# Redesigning a minibinder against a Nocardia NUDIX hydrolase

Target, a NUDIX hydrolase from Nocardia: MTQQHGEQRWIAHALPIRTGRVLLLHRNPHGELGDLWDIPGGSVGPGETPAQTARREVNEETGLDVMVADELTHFVGPDGDGDGGSDIHTVTFVCFENALDRDVSLTTAEHYEYGWMTYAEAVHIPLVWHVRRTLDHAESLGLLS

Starting minibinder: DKLLEKLLESLDYHKRVIAKLQAKIERVKAAGEEDAPEEVRKLKTLISQIRQHMENQIAYYERKQAQ

Predicted complex (target, then binder):
Amino acid sequence: MTQQHGEQRWIAHALPIRTGRVLLLHRNPHGELGDLWDIPGGSVGPGETPAQTARREVNEETGLDVMVADELTHFVGPDGDGDGGSDIHTVTFVCFENALDRDVSLTTAEHYEYGWMTYAEAVHIPLVWHVRRTLDHAESLGLLS
Amino acid sequence: DKLLEKLLESLDYHKRVIAKLQAKIERVKAAGEEDAPEEVRKLKTLISQIRQHMENQIAYYERKQAQ
């Protein structure tokens, strides 16, 4: 009988959309994935659902208050060392702002600039791997046109 | 009224997205693949959430006008 081991890790992201434009955040140049463009997100902690994490991370990182809609993408892969018992879940929810006039405020050192970009603009910048695939799917649904 | 213009623009955008999602539902049904019922369910859920979002934005506008 094989004993289950390892833990599921969940990283939850939000894709904020404003009238066909997506919010992208430019990661600072240091560390892993430095200088790539990303979307708001972070690790799902104890006591949160992935959707709750996505909403909290958008607010913490950008100041926006959003309605989190359905899951847009969900990728599963091995967590780093490939020991067979652990997977990392990378999920992204589309989200929409209820406010019509709020500005983005970058409040952490993790990102140093942002942009509201069309799909055509976004596919020409260096994106974190799952962000590009998520944008392609959102475009296929008509969310970015 | 600048805020009204933003609201109307947003509502028009979301109506267009809903129309595209409704058309996609019909294409998924017509293709008849094994996962079609689950995909249709997800698309319908998204449409419902977008409609709720549109109501929330109208409420936001109304609250701002009452100030």

All structures and binding effects described here were predicted by computation, and none was measured experimentally.

## Trial 1: L7R+E9P+Y13R+T45A

In the starting design, the first parent, Leu7 rested on target Leu100, while Glu9 and Thr45 grazed target Thr19 and Asp70, respectively. Binder Tyr13 lay against target Thr19 and Gly20 and hydrogen-bonded to the Leu143 backbone.

Swapped into the parent, these changes severely impaired predicted binding and were discarded. No reliable binding arrangement emerged. Proline may have disrupted the first helix, and the arginines may have suited nonpolar packing poorly.

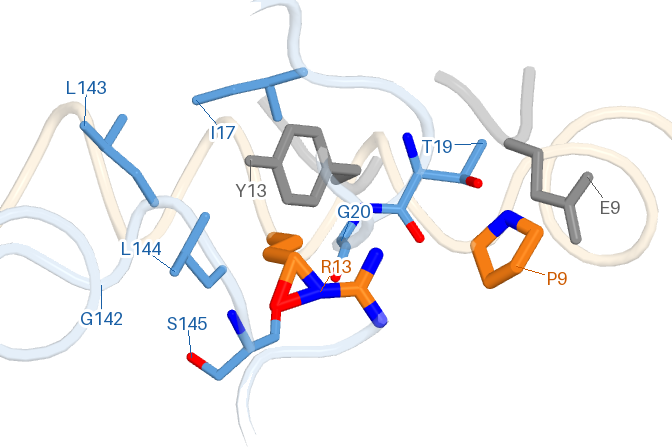
Y13R and E9P near target Thr19, Gly20 and Leu143, with old side chains gray, new ones orange and target residues blue. Only one of the repeated predictions is pictured each time, with dashes for its possible hydrogen bonds; some don't hold up in repeat predictions, and the text doesn't count them.

## Trial 2: Q65M

Binder Gln65, near the end of the second helix, made no lasting target contact. With Q65M in the sequence, predicted affinity was essentially unchanged, and the parent stayed. Methionine also remained off the interface, which probably explains the indifference.

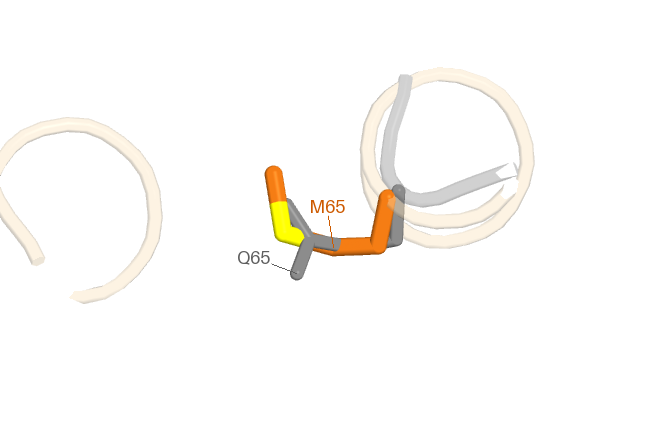
Q65M, with no target residue near enough to draw.

## Trial 3: K6R+S10L+H14F+V17H

Along the binder's first helix, Lys6 touched target Leu100 and His14 touched target Phe96. Binder Ser10 skimmed target Thr19 and Leu100, as binder Val17 did target Gly142 and Leu143.

Predicted binding worsened, and the set was dropped. Leu10 packed against target Thr19, Phe14 kept target Phe96, and His17 hydrogen-bonded to the target's Gly142 backbone. Arg6 bonded to the target's Leu100 backbone but approached target Arg18, making charge repulsion one possible contributor.

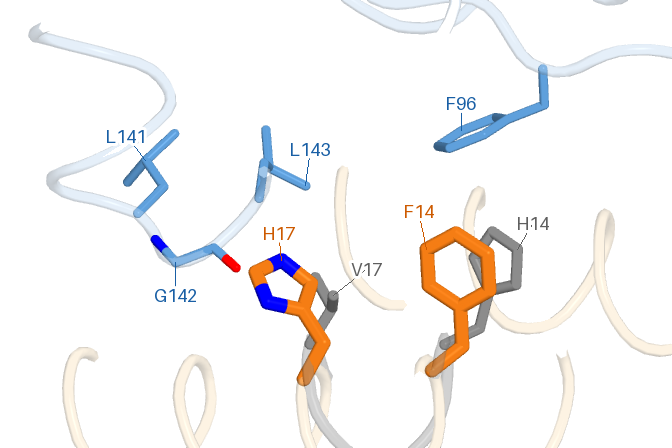
V17H and H14F beside target Phe96, Gly142 and Leu143.

## Trial 4: K20R+Q49E+I50E+Q57L

Binder Lys20 hydrogen-bonded to target Ser145. On the second helix, Gln49 and Gln57 bonded to the target backbone at Asp70 and Glu97, respectively, and Ile50 sat against target Phe96.

Introduced together, the changes greatly weakened modelled binding and were rejected. The variant could not be placed with confidence. Plausibly, Glu49 repelled target Asp70 and Glu50 put a charge against a hydrophobic ring, while Leu57 could offer no side-chain hydrogen bond.

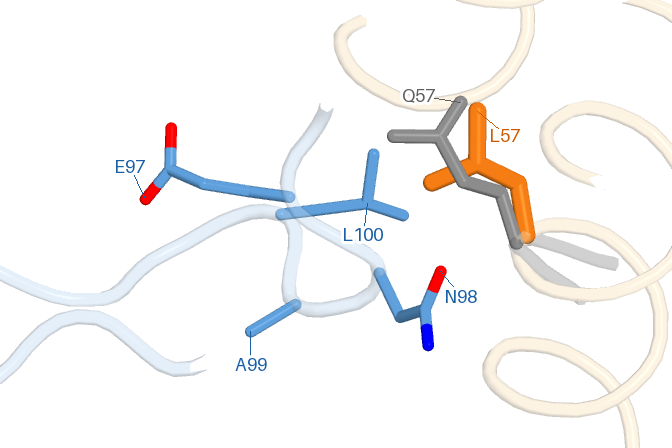
Q57L overlaid on the parent's pose, near target Glu97, Asn98 and Leu100.

## Trial 5: K20E

This change reversed the charge of binder Lys20, the partner of target Ser145. With glutamate there, expected affinity was about the same, and the parent remained. Glu20 lost the hydrogen bond and only brushed target Leu141 and Gly142, suggesting that this bond contributed little.

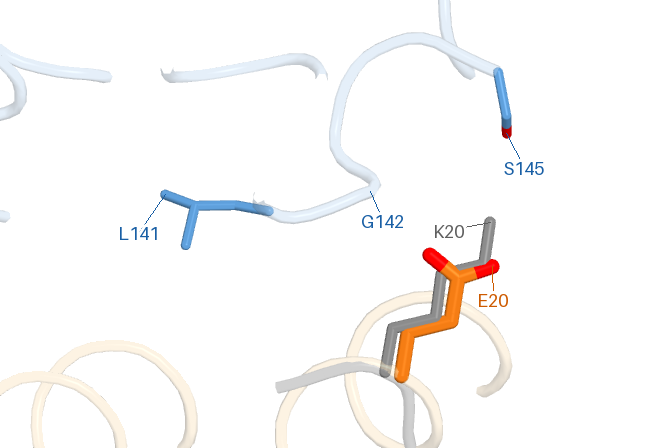
K20E near target Leu141, Gly142 and Ser145.

## Trial 6: Y60N

Binder Tyr60, on the second helix, covered the target loop from Asn98 to Leu100 and hydrogen-bonded to target Asp101. Predicted binding with Y60N improved, and the variant became the parent.

Asn60 scarcely reached target Asn98, and binder Gln57 lost its backbone bond. Elsewhere, binder Tyr13 and Val17 settled against target Leu143, and binder Lys20 against target Gly142. The first helix may have seated better, although the local contacts did not explain the gain.

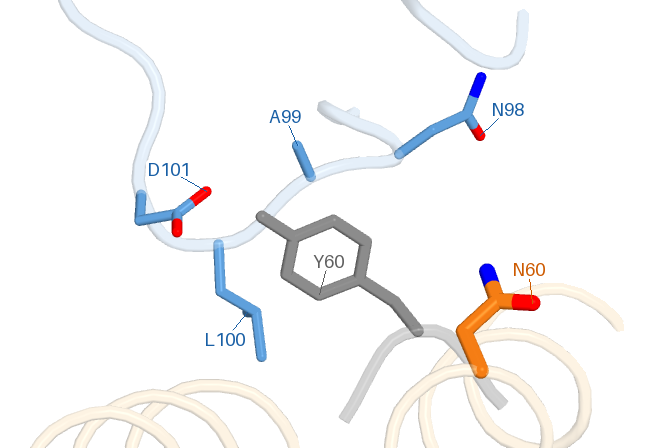
Y60N beside the target loop from Asn98 to Asp101.

## Trial 7: L7M+Y13L+L43F+H53Q

Binder Leu7 touched target Leu100, Tyr13 spanned target Thr19, Gly20 and Leu143, and Leu43 grazed target Leu141. Binder His53 lay on target Met67 and Phe96 and bonded to the Glu97 backbone.

In the new parent, these changes sharply impaired computed binding and were abandoned. The binder shifted, with Leu13 meeting target Ile17 and Phe96 and Phe43 grazing target Asp70. Met7 kept target Leu100, while Gln53 left target Phe96 and bonded to Asn98. Losing the tyrosine's backbone bond may have helped unseat the helix.

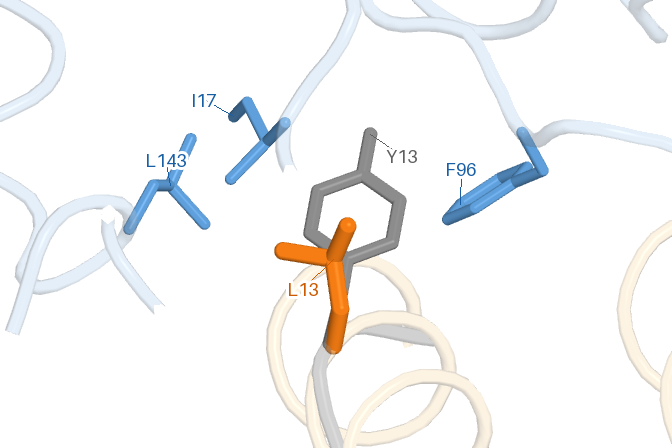
Y13L near target Ile17, Phe96 and Leu143, with the parent overlaid on the new pose.

## Trial 8: L3F+E9L+K20R+I50L

Binder Leu3 contacted target Leu100 and Asp101, Glu9 target Thr19, Lys20 target Gly142 and Ser145, and Ile50 target Phe96. With all four replaced, predicted affinity hardly moved, so the parent stayed.

Phe3 and Leu50 preserved the earlier packing, while Leu9 loosened from target Thr19. Arg20 added hydrogen bonds to the target backbone at Gly142 and Ser145, perhaps of little value where water could compete.

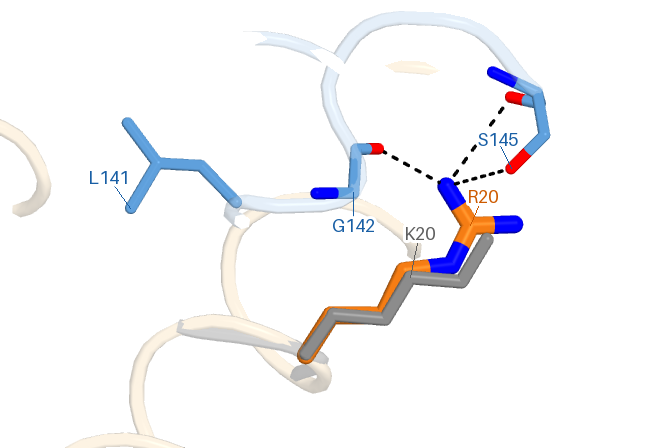
K20R beside target Leu141, Gly142 and Ser145.

## Trial 9: T45H

Thr45, on the binder's second helix, made only glancing contact with target Asp70. Modelled binding with T45H held, and the change was not kept. Histidine packed against target Asp70 and hydrogen-bonded to it, but binder Gln49 lost its packing there, so the effects may have cancelled.

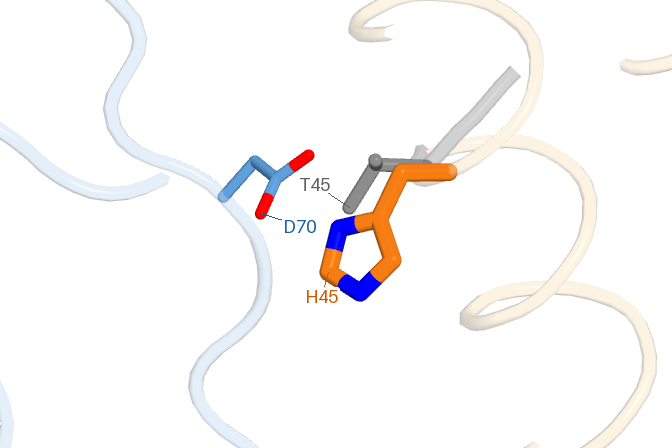
T45H beside target Asp70.

## Trial 10: Q52E

Binder Gln52, also on the second helix, had no steady partner. Placed in the parent, Q52E did not appreciably alter predicted binding and was left out. Glutamate found no partner either, so its charge presumably mattered little.

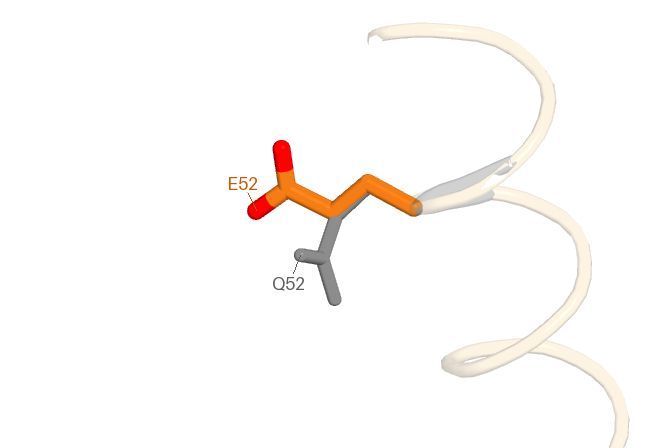
Q52E, with no target residue within drawing distance.

## Trial 11: Y13L+L21P+I50M+H53N

Binder Tyr13 bonded to the target's Leu143 backbone, Leu21 rested on target Leu141, and Ile50 and His53 shared target Phe96. Once these were changed, computed affinity was lower, and the parent was retained.

The binder shifted, again bringing Leu13 to target Ile17 and Phe96. Met50 spread across target Met67, Ala69 and Phe96, but Asn53 kept only target Met67, and Pro21 left target Leu141. Both the missing tyrosine and a proline within a helix were plausible causes.

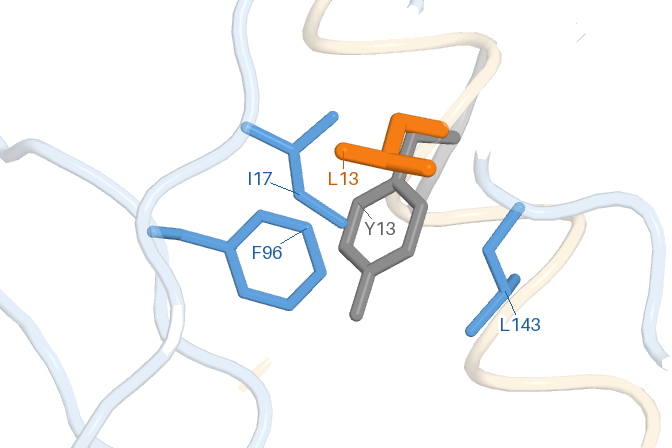
Y13L with target Ile17, Phe96 and Leu143, the parent superimposed on the variant's pose.

## Trial 12: E9S

Glu9, on the binder's first helix, leaned on target Thr19. Predicted binding with E9S held, leaving the parent in place. The shorter serine hardly reached that threonine, suggesting the contact was dispensable.

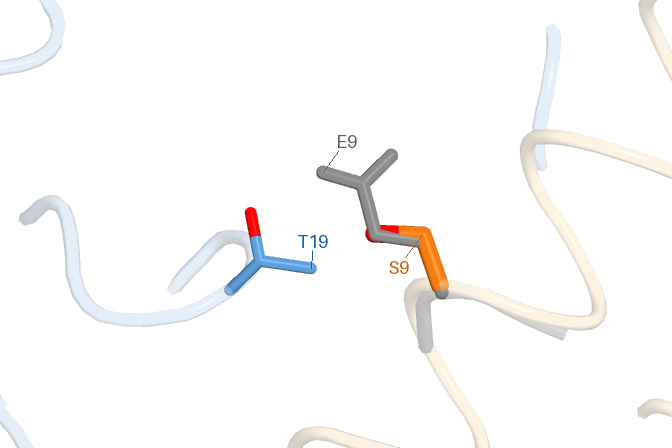
E9S beside target Thr19.

## Trial 13: E9L+Y13W+Q57M+N60H

Binder Glu9 and Tyr13 both touched target Thr19, with the tyrosine also bonding to target Leu143. Binder Gln57 and Asn60 only skirted the target between Glu97 and Leu100.

Swapped into the parent, the set impaired modelled binding and was dropped. Trp13 packed broadly, reaching target Ile17 and Phe96, and bonded to the Ser145 backbone instead. His60 met target Ala99, Met57 stayed marginal and Leu9 lost contact. Binder Lys6, His14 and Val17 all lost packing, so the larger ring may have disturbed the helix's fit.

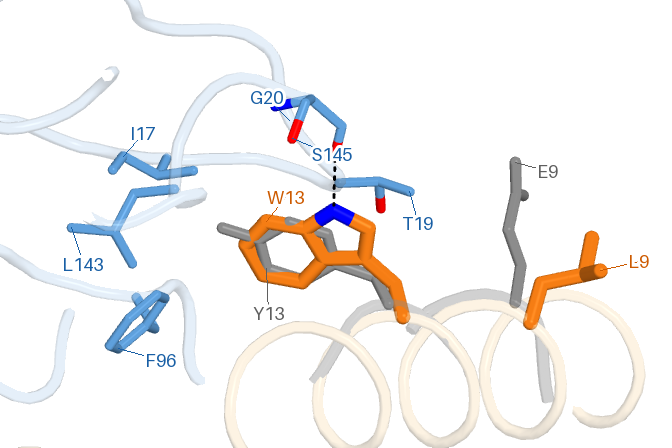
Y13W and E9L near target Ile17, Thr19, Phe96, Leu143 and Ser145.

## Trial 14: S10L

Binder Ser10 lay just within reach of target Leu100. With S10L in the sequence, predicted affinity was lower, and serine stayed.

Leucine only grazed target Thr19 and Leu100. Binder Gln57 gained backbone bonds, but His53 lost its bond to target Glu97 and Lys20 its packing on target Gly142. The added bulk probably fitted poorly, which could also have contributed in trial 3.

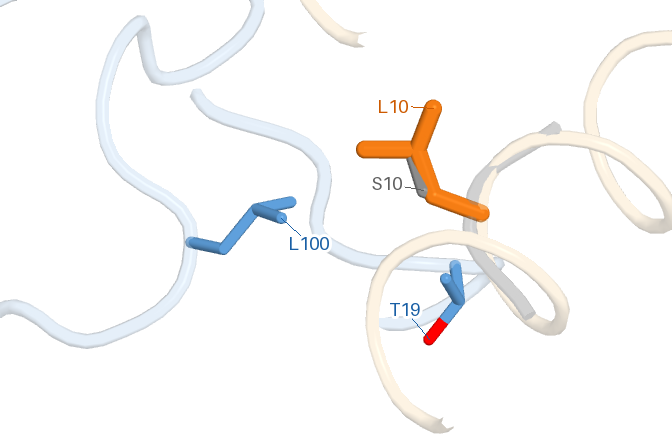
S10L near target Thr19 and Leu100.

## Trial 15: H14L+R41E+H53V+N60Y

Binder His14 and His53, one on each helix, met at target Phe96, and His53 also engaged target Met67 and the Glu97 backbone. Binder Arg41 had no stable contact, and Asn60 brushed target Asn98.

Predicted binding improved, and this variant became the parent. Leu14 and Val53 both packed against target Phe96, with Val53 retaining target Met67. The restored Tyr60 touched target Ala99 and bonded to Asp101. Glu41 stayed off the interface, although neighboring Lys42 gained a salt bridge to target Asp70. Aliphatic side chains may have suited the hydrophobic patch better than polar histidines, but no single change could be credited.

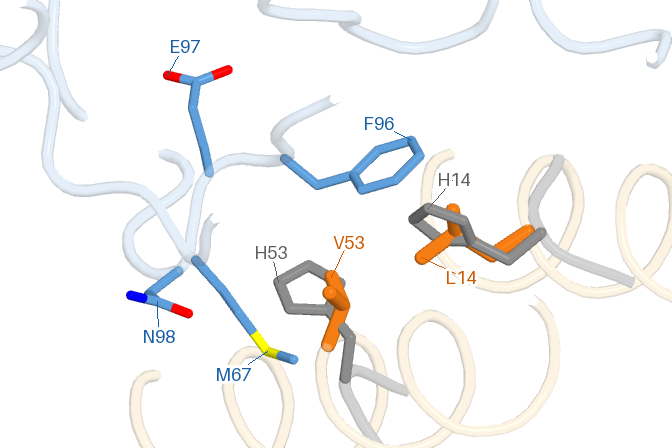
H53V and H14L near target Met67, Phe96 and Glu97.

## Trial 16: Y60H

Binder Tyr60 now lay against target Ala99 and Asp101, hydrogen-bonding to the latter. Introduced into this parent, Y60H left computed binding about level and was not adopted. Histidine reproduced those contacts, so either polar ring apparently sufficed.

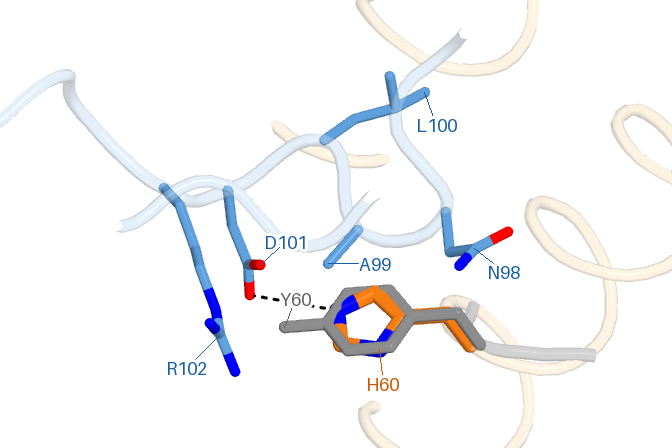
Y60H beside the target loop from Asn98 to Arg102.

## Trial 17: K6F+L14W+L21N+L46Q

Binder Lys6, Leu14 and Leu21 rested on target Leu100, Phe96 and Leu141, respectively. Binder Leu46 lightly touched target Ala69, Asp70, Val94 and Leu141.

With these changes, expected affinity was far lower, and the parent stood. Phe6 and Trp14 kept their partners, but Asn21 only grazed target Leu141, and Gln46 skimmed target Leu141 and Leu143. Polar amides probably matched this nonpolar surface poorly, though tryptophan's bulk could also have mattered.

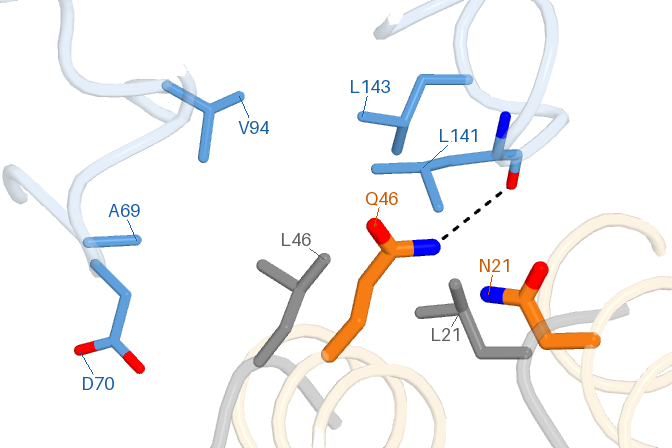
L46Q and L21N near target Val94, Leu141 and Leu143.

## Trial 18: K6L+Q49I+V53I+K64Q

Binder Lys6 touched target Leu100, Val53 touched target Met67 and Phe96, and Lys64 formed a salt bridge with target Asp101. Binder Gln49 lay across target Met67, Ala69 and Asp70, bonding to the Asp70 backbone.

Modelled binding worsened, and the set was rejected. Leu6 and Ile53 maintained their packing, but Ile49 kept only target Ala69. Gln64 lost contact, and the bridge from binder Lys42 to target Asp70 disappeared. Losing polar links to these aspartates was a likely cost.

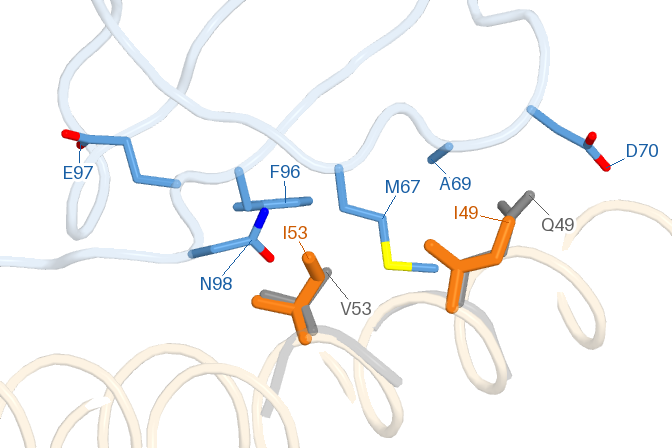
Q49I and V53I near target Met67, Ala69, Asp70 and Phe96.

## Trial 19: Y13L

Binder Tyr13 covered target Ile17, Thr19 and Gly20 and bonded to the Leu143 backbone. Swapped in alone, Y13L impaired predicted binding, so tyrosine stayed. Leucine retained only target Thr19, and binder Ser10 and Lys20 lost packing. The ring's reach and its hydroxyl probably both mattered, consistent with trials 7 and 11.

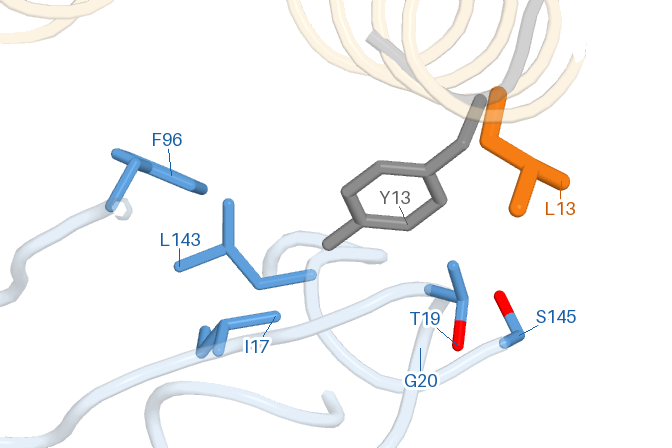
Y13L near target Ile17, Thr19, Gly20 and Leu143.

## The final design: H14L+R41E+H53V

The best design came from trial 15 and was predicted to bind far better than the start. Because Y60N had been reversed, it differed only by H14L+R41E+H53V.

Final sequence: DKLLEKLLESLDYLKRVIAKLQAKIERVKAAGEEDAPEEVEKLKTLISQIRQVMENQIAYYERKQAQ

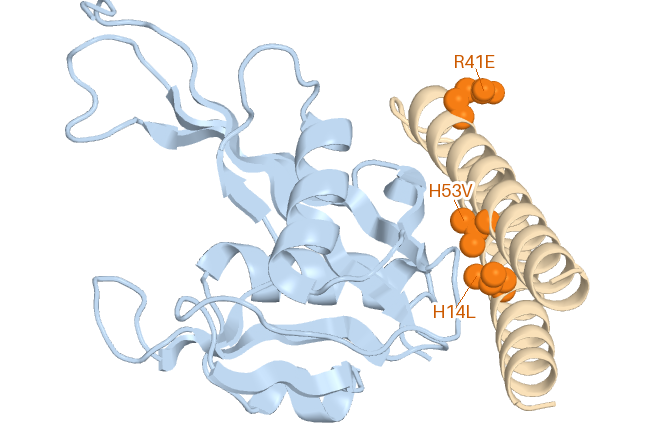
The final complex, with the target pale blue, the binder pale orange and side chains that differ from the start as orange spheres.

## What this target wants from a binder

The predictions favored aliphatic side chains at binder positions 14, 50 and 53, around target Phe96 and Met67, although the evidence came from combined changes. Binder Leu3 and Leu7 covered target Leu100, and binder Leu21 covered target Leu141. The clearest individual preferences were tyrosine over leucine at binder position 13, where the ring packed and hydrogen-bonded at once, and small serine over leucine at position 10.

Around this center, the favored design used binder Gln49 and Gln57 to bond to the target backbone, and binder Lys42 and Lys64 to pair with target Asp70 and Asp101. Binder position 60 accepted tyrosine or histidine, and asparagine had outperformed tyrosine in the starting design, so its needs may depend on context. Binder positions 9, 20, 45, 52 and 65 tolerated the single changes tried.

The predictions disfavored combinations that put proline in the first helix, replaced binder Tyr13, made binder positions 7, 21, 46 or 50 polar or charged, or removed the polar partners of the target's aspartates.